# Mutating a minibinder against an ATP synthase subunit domain

A lone phenylalanine offers the only aromatic ring in a site formed mostly by strands. The site belongs to the target, an ATP synthase F1 complex delta/epsilon subunit N-terminal domain-containing protein.

Target sequence: MKIQRKNRISMSFEIKIVSKNGLEFESEVDSVTLPAKDGYITVLRSHASLITSLNAGTITARFSGQKEKNIEIMGGFSEIKDNKLTVLID

The starting design, a helical minibinder of 94 residues: SPMKEFLIASAIKAVEAFAKLAKETDEKKKKEALQKVVDLAEDVLKVYKPGAELLSKIIDAMKEQLKKGEIDKKKAVKAVNEFIDFLPEAIKQQ

Every structure and binding effect here is computed, and none is measured. Each round mutates the current lead, the best binder so far.

## 1. p.Val15Leu

Binder Val15, on helix 1, rests against target Val18, Ser19 and Leu88. Is p.Val15Leu harmful or helpful?

Very harmful, by prediction, so valine stays. No reliable pose emerges; the longer leucine may not fit the available space.

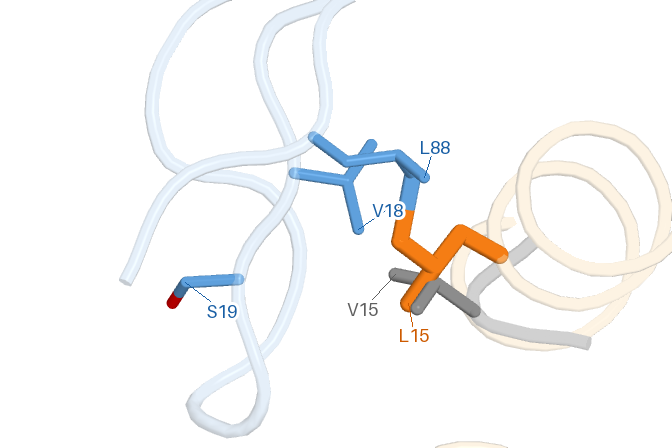
Binder p.Val15Leu, with the old side chain gray, the new one orange, and target Val18, Ser19 and Leu88 blue. Throughout, dashed lines are the polar contacts of just the one model drawn; the text counts only contacts that most of the models share.

## 2. p.Ile8Glu

Binder Ile8, on helix 1, meets target Ile51 and Phe77. If only improvements are worth keeping, does p.Ile8Glu qualify?

It doesn't; predicted binding falls sharply, and the mutation is dropped. The binder's placement becomes uncertain, plausibly because burying a charge between hydrophobic residues is costly.

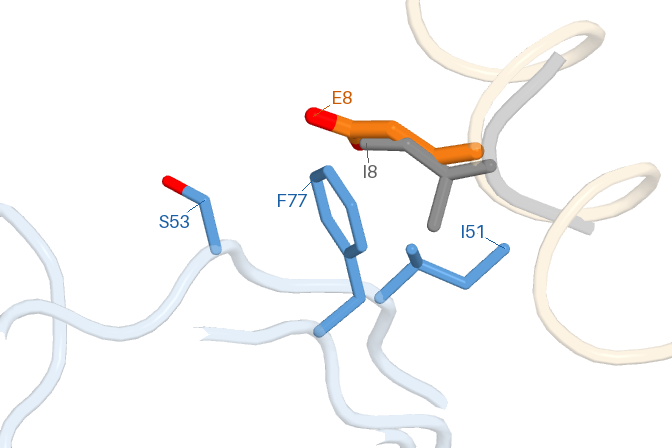
Binder p.Ile8Glu with target Ile51, Ser53 and Phe77.

## 3. p.Phe18Gln/p.Asp85Glu

Target Lys20 lies against binder Phe18 (helix 1) and forms a salt bridge with binder Asp85 (helix 4). How does p.Phe18Gln/p.Asp85Glu affect binding?

Modelled binding is severely impaired, and neither mutation is kept. No dependable pose appears. The hold on the lysine's hydrocarbon stem or charged tip may suffer, but the two effects cannot be separated.

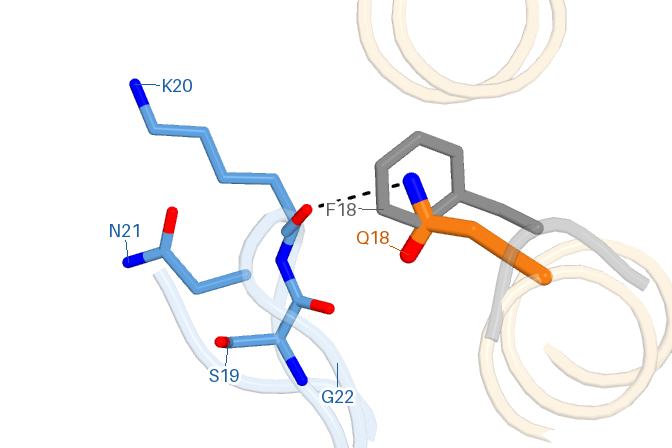
Binder p.Phe18Gln with target Ser19, Lys20, Asn21 and Gly22.

## 4. p.Lys4Thr

Binder Lys4, early in helix 1, sits near another positive charge, target Lys37. Does p.Lys4Thr hurt or help?

Neither; the prediction is roughly neutral, and lysine remains. Threonine makes no lasting target contact, and the repulsion it removes is probably weak.

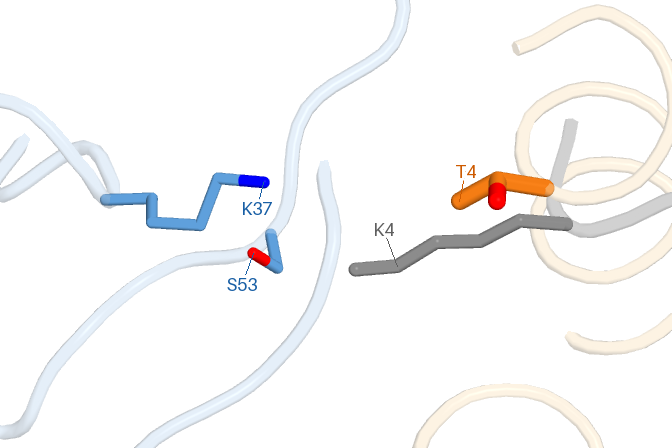
Binder p.Lys4Thr with target Lys37 and Ser53.

## 5. p.Ile8Gln

Does p.Ile8Gln, replacing the binder isoleucine against target Ile51 and Phe77, count as an improvement?

No; computed binding drops steeply, and isoleucine stays. The complex cannot be modelled with confidence. Since uncharged glutamine also fares badly, the position seems to need hydrophobic character.

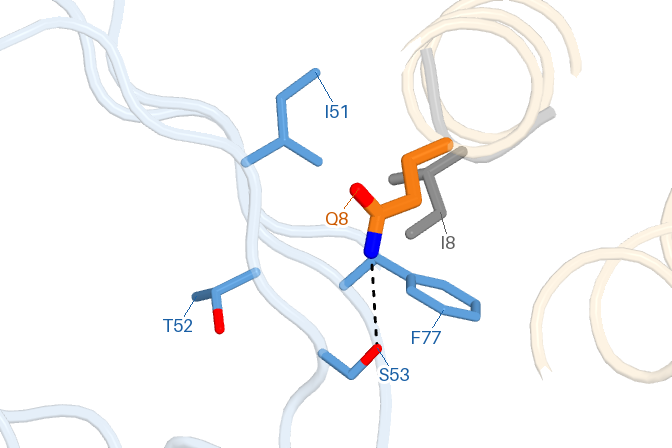
Binder p.Ile8Gln with target Ile51, Thr52, Ser53 and Phe77.

## 6. p.Lys28Glu

Binder Lys28, on helix 2, has no regular target partner. What is the outcome of p.Lys28Glu?

Predicted binding is essentially unchanged, and the current lead stands. Glutamate finds no partner either, so the charge reversal is probably too remote to matter.

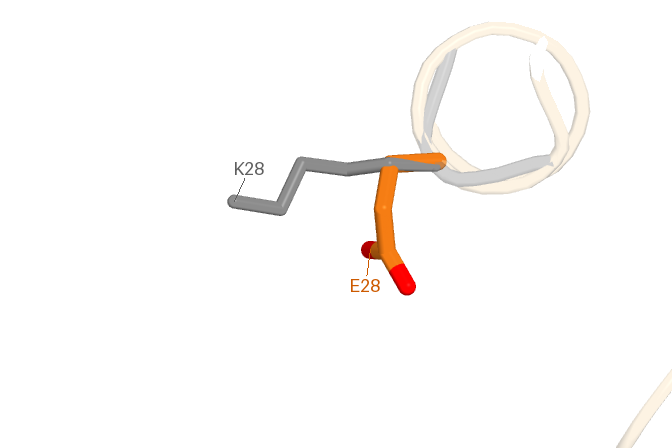
Binder p.Lys28Glu, with the old binder laid onto the new pose and no target residue close enough to draw.

## 7. p.Ile12Asn

Binder Ile12, on helix 1, nestles among target Ser78, Glu79, Thr86 and Leu88. Is p.Ile12Asn harmful or helpful?

Strongly harmful in the model, so it is discarded. No trustworthy pose results. Although several neighbours are polar, their carbon atoms likely form a surface that isoleucine covers better than asparagine.

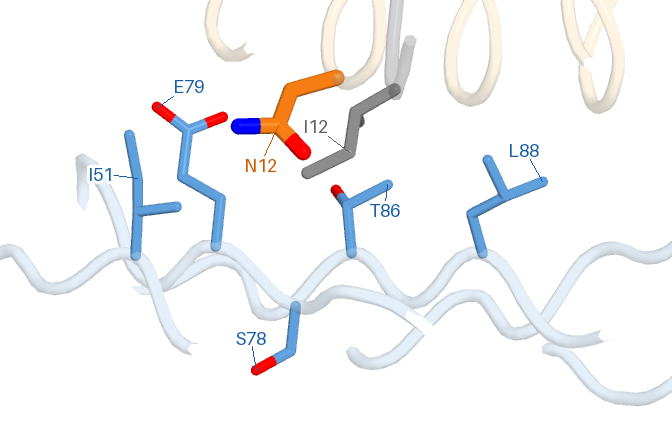
Binder p.Ile12Asn with target Ser78, Glu79, Thr86 and Leu88.

## 8. p.Ala22Lys

Binder Ala22, late in helix 1, makes no consistent target contact. Does p.Ala22Lys earn a place?

It does; predicted binding rises, and this becomes the current lead. The new lysine hydrogen-bonds to the backbone of target Lys20, apparently reaching a loop that alanine cannot.

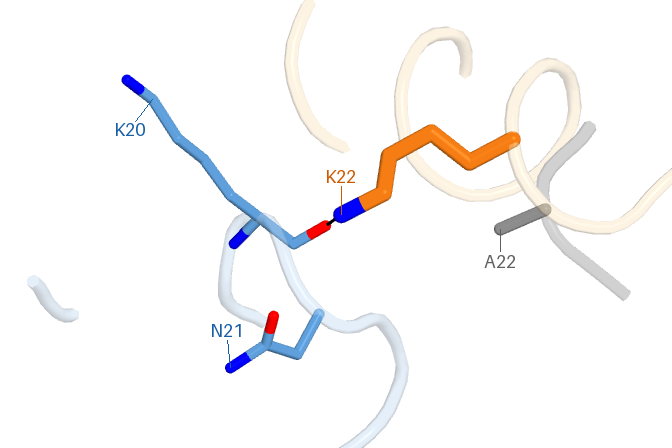
Binder p.Ala22Lys with target Lys20 and Asn21.

## 9. p.Phe18Asp

Binder Phe18 leans on target Lys20. What does p.Phe18Asp do to binding?

It greatly impairs modelled binding, so phenylalanine stays. The pose is unreliable. Aspartate could in principle pair with lysine, but the ring's broad nonpolar surface seems more valuable here.

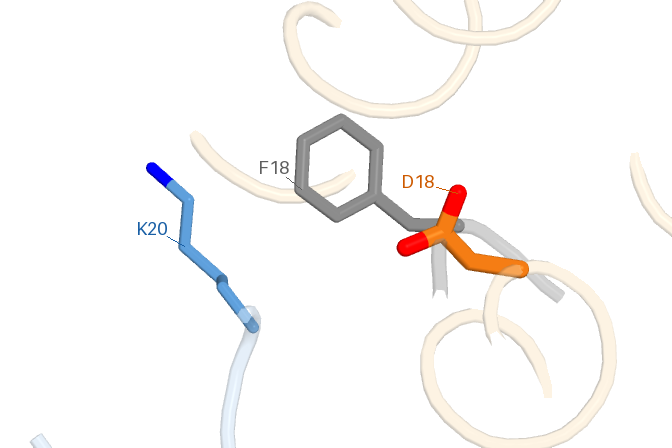
Binder p.Phe18Asp with target Lys20.

## 10. p.Ala11Ile

Binder Ala11, on helix 1, only grazes target Leu88. Does p.Ala11Ile harm or help the complex?

It helps greatly, by prediction, and is carried forward. Isoleucine presses against target Phe77 and Leu88, likely filling a hydrophobic gap. Binder Ile8 also picks up contact with target Thr52, and binder Ile12 with target Ser78.

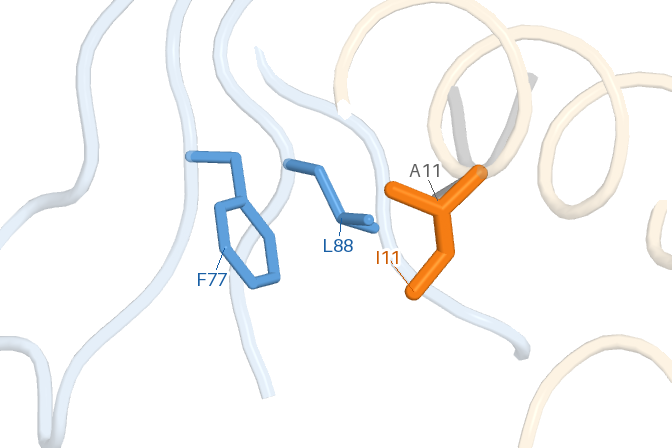
Binder p.Ala11Ile with target Phe77 and Leu88.

## 11. p.Glu5Trp

Binder Glu5, on helix 1, lies against target Ile51. Does p.Glu5Trp qualify as a gain?

It doesn't; computed binding goes down, and glutamate remains. Tryptophan touches target Leu50 and Ile51, while binder Ile8 loses target Thr52. The bulky ring may shift the helix, though the contacts leave the cause unclear.

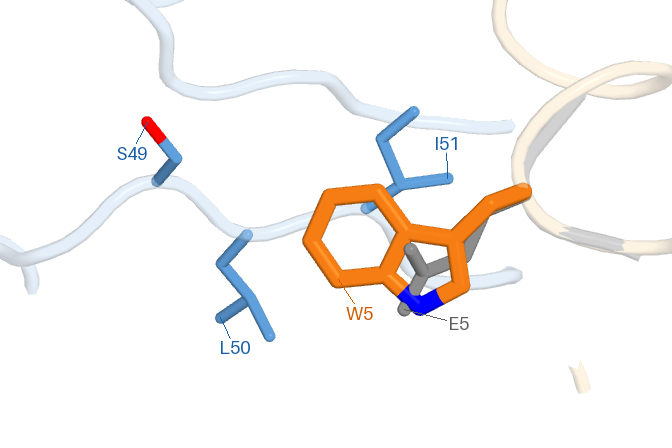
Binder p.Glu5Trp with target Ser49, Leu50 and Ile51.

## 12. p.Glu16Arg

Binder Glu16, on helix 1, forms a salt bridge with target Lys16 and touches target Val18. How does p.Glu16Arg fare?

Predicted binding is impaired, and the mutation is dropped. Arginine puts a positive charge near target Lys16, probably turning attraction into repulsion.

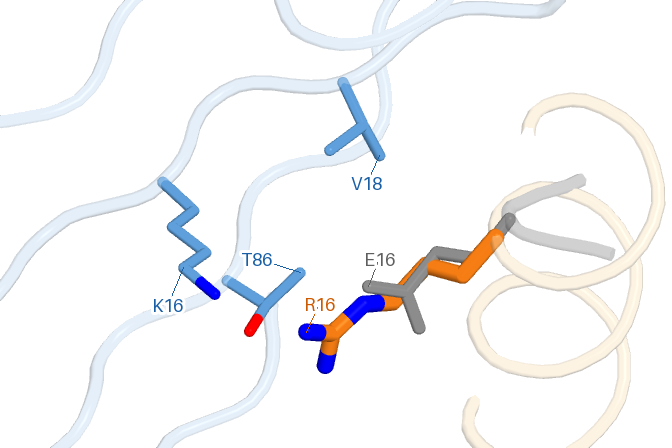
Binder p.Glu16Arg with target Lys16, Val18 and Thr86.

## 13. p.Ala9His

Binder Ala9, on helix 1, just brushes target Ile51 and Glu79. Is p.Ala9His harmful or helpful?

Neither, in the model, so alanine stays. Histidine hydrogen-bonds to target Glu79, perhaps only replacing bonds that both would make with water.

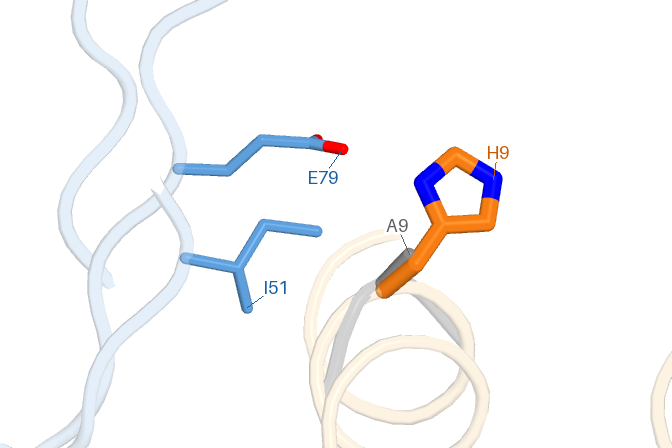
Binder p.Ala9His with target Ile51 and Glu79.

## 14. p.Lys13Arg

Binder Lys13, on helix 1, holds no stable contact with the target. Does p.Lys13Arg make the cut?

Yes; expected binding goes up, and it joins the current lead. Arginine forms a salt bridge with target Glu79, plausibly through its longer reach and broader charged group. Binder Glu16 meanwhile loses its bridge to target Lys16.

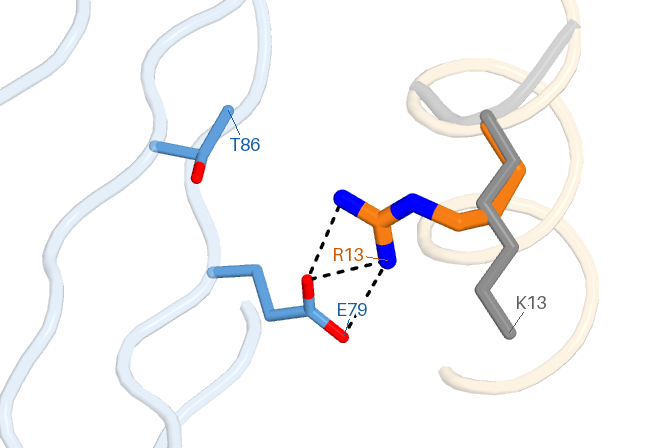
Binder p.Lys13Arg with target Glu79 and Thr86.

## 15. p.Ile91Ser

Binder Ile91, on helix 4, rests on target Phe77. What is the effect of p.Ile91Ser?

Computed binding is badly impaired, so isoleucine stays. Serine has no lasting target contact, and binder Ile8, Ile11 and Ile12 lose target Thr52, Phe77 and Ser78, respectively. This suggests that helix 4 helps seat helix 1.

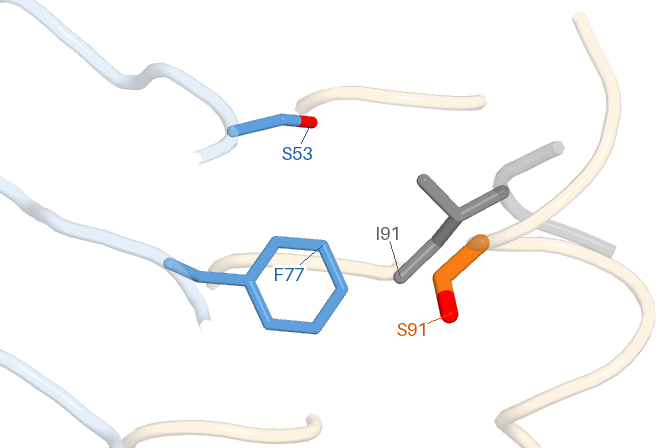
Binder p.Ile91Ser with target Ser53 and Phe77.

## 16. p.Ile91Met

At the same contact with target Phe77, does binder p.Ile91Met hurt or help?

It is predicted to hurt severely and is set aside. Methionine still touches the ring; binder Val15 gains target Lys20, and binder Ile8 loses target Thr52. These contacts hardly explain the drop, though isoleucine's stiffer, branched shape may matter.

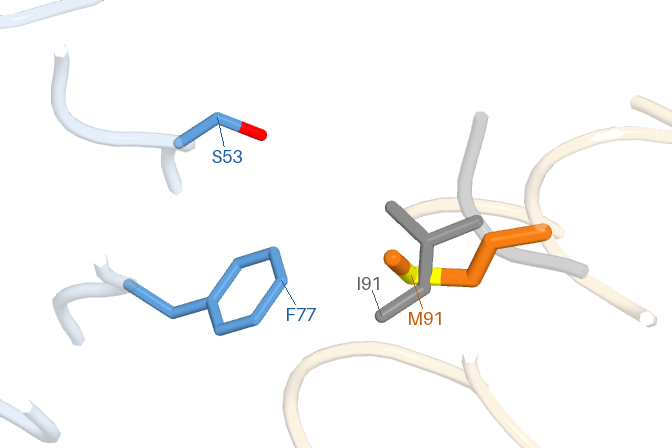
Binder p.Ile91Met with target Ser53 and Phe77.

## 17. p.Lys20Glu

The binder's own Lys20, on helix 1, has no steady partner on the target. Is p.Lys20Glu worth keeping?

No; predicted binding is flat. Glutamate also lacks a partner, suggesting that the position faces solvent. Binder Ile8 loses target Thr52 at no evident cost.

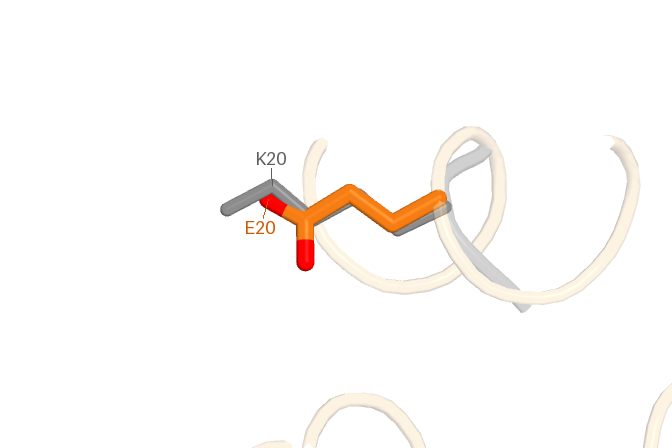
Binder p.Lys20Glu, with no target residue near enough to draw.

## 18. p.Ala19Ile/p.Pro88Leu

Binder Ala19 (helix 1) skims target Ser19 and Gly22, while binder Pro88 (helix 4) makes no persistent contact. How does p.Ala19Ile/p.Pro88Leu affect binding?

Modelled binding improves, and both mutations are kept. The isoleucine meets target Val18 and Gly22, and the leucine meets target Phe77. Binder Glu16 regains its bridge to target Lys16, while binder Ile12 loses target Leu88 and binder Val15 loses target Ser19. Added hydrophobic contact is a likely cause, but neither mutation can be credited alone.

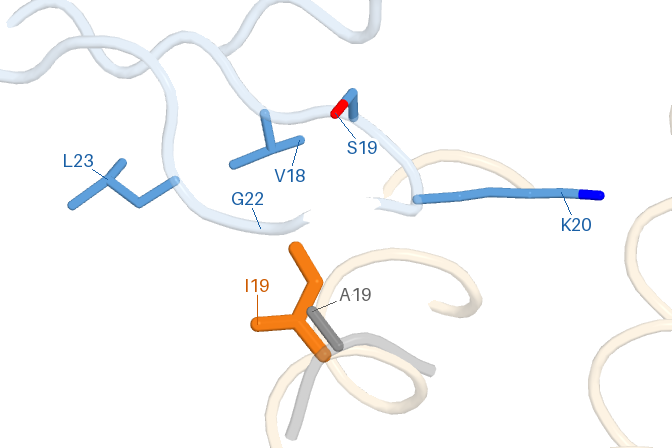
Binder p.Ala19Ile with target Val18, Ser19, Gly22 and Leu23.

## 19. p.Ala9Arg/p.Glu16Leu

Binder Ala9 lightly touches target Ile51 and Glu79, and binder Glu16 pairs with target Lys16. Is p.Ala9Arg/p.Glu16Leu harmful or helpful?

Neither; the prediction is about even, and the current lead stands. Arginine lies against target Ile51 and bridges to target Glu79, while leucine trades the old salt bridge for contact with target Val18. Gains and losses may cancel.

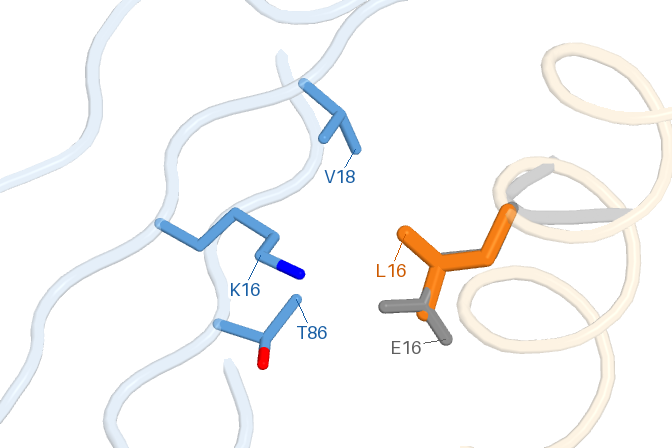
Binder p.Glu16Leu with target Lys16, Val18 and Thr86.

## What does this target want from a binder?

The best design carries p.Ala11Ile/p.Lys13Arg/p.Ala19Ile/p.Ala22Lys/p.Pro88Leu. It has a confidently modelled interface and is predicted to bind far better than the start.

Its sequence: SPMKEFLIASIIRAVEAFIKLKKETDEKKKKEALQKVVDLAEDVLKVYKPGAELLSKIIDAMKEQLKKGEIDKKKAVKAVNEFIDFLLEAIKQQ

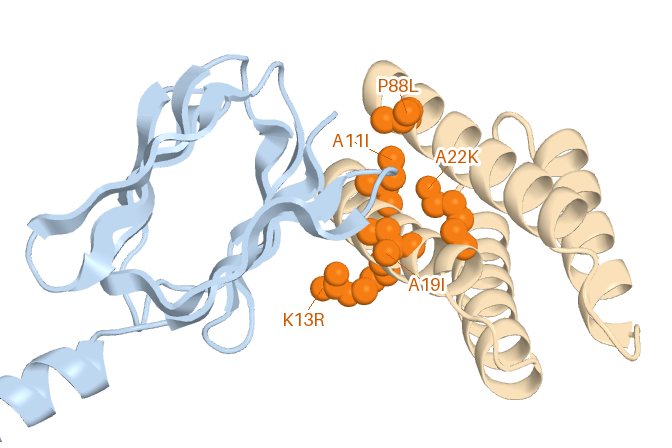
The final complex, with the target pale blue, the binder pale orange and side chains that differ from the start as orange spheres.

The predictions favor branched hydrophobic side chains around target Phe77, with isoleucine at binder positions 8, 11, 12 and 91, and a compact valine at binder position 15 against target Leu88. Binder Ile19 and Leu88 extend this surface, though they are supported only as a pair.

Around target Lys20, they favor the ring of binder Phe18 and a backbone hydrogen bond from binder Lys22. Binder Asn81, Ile84 and Asp85 also contact that lysine, but none is tested alone. Elsewhere, binder Arg13 suits target Glu79.

The predictions argue against polar replacements at binder positions 8, 12, 18 and 91, a positive charge at 16 and tryptophan at 5. Even leucine at 15 and methionine at 91 are strongly disfavored, so shape appears to matter alongside hydrophobicity.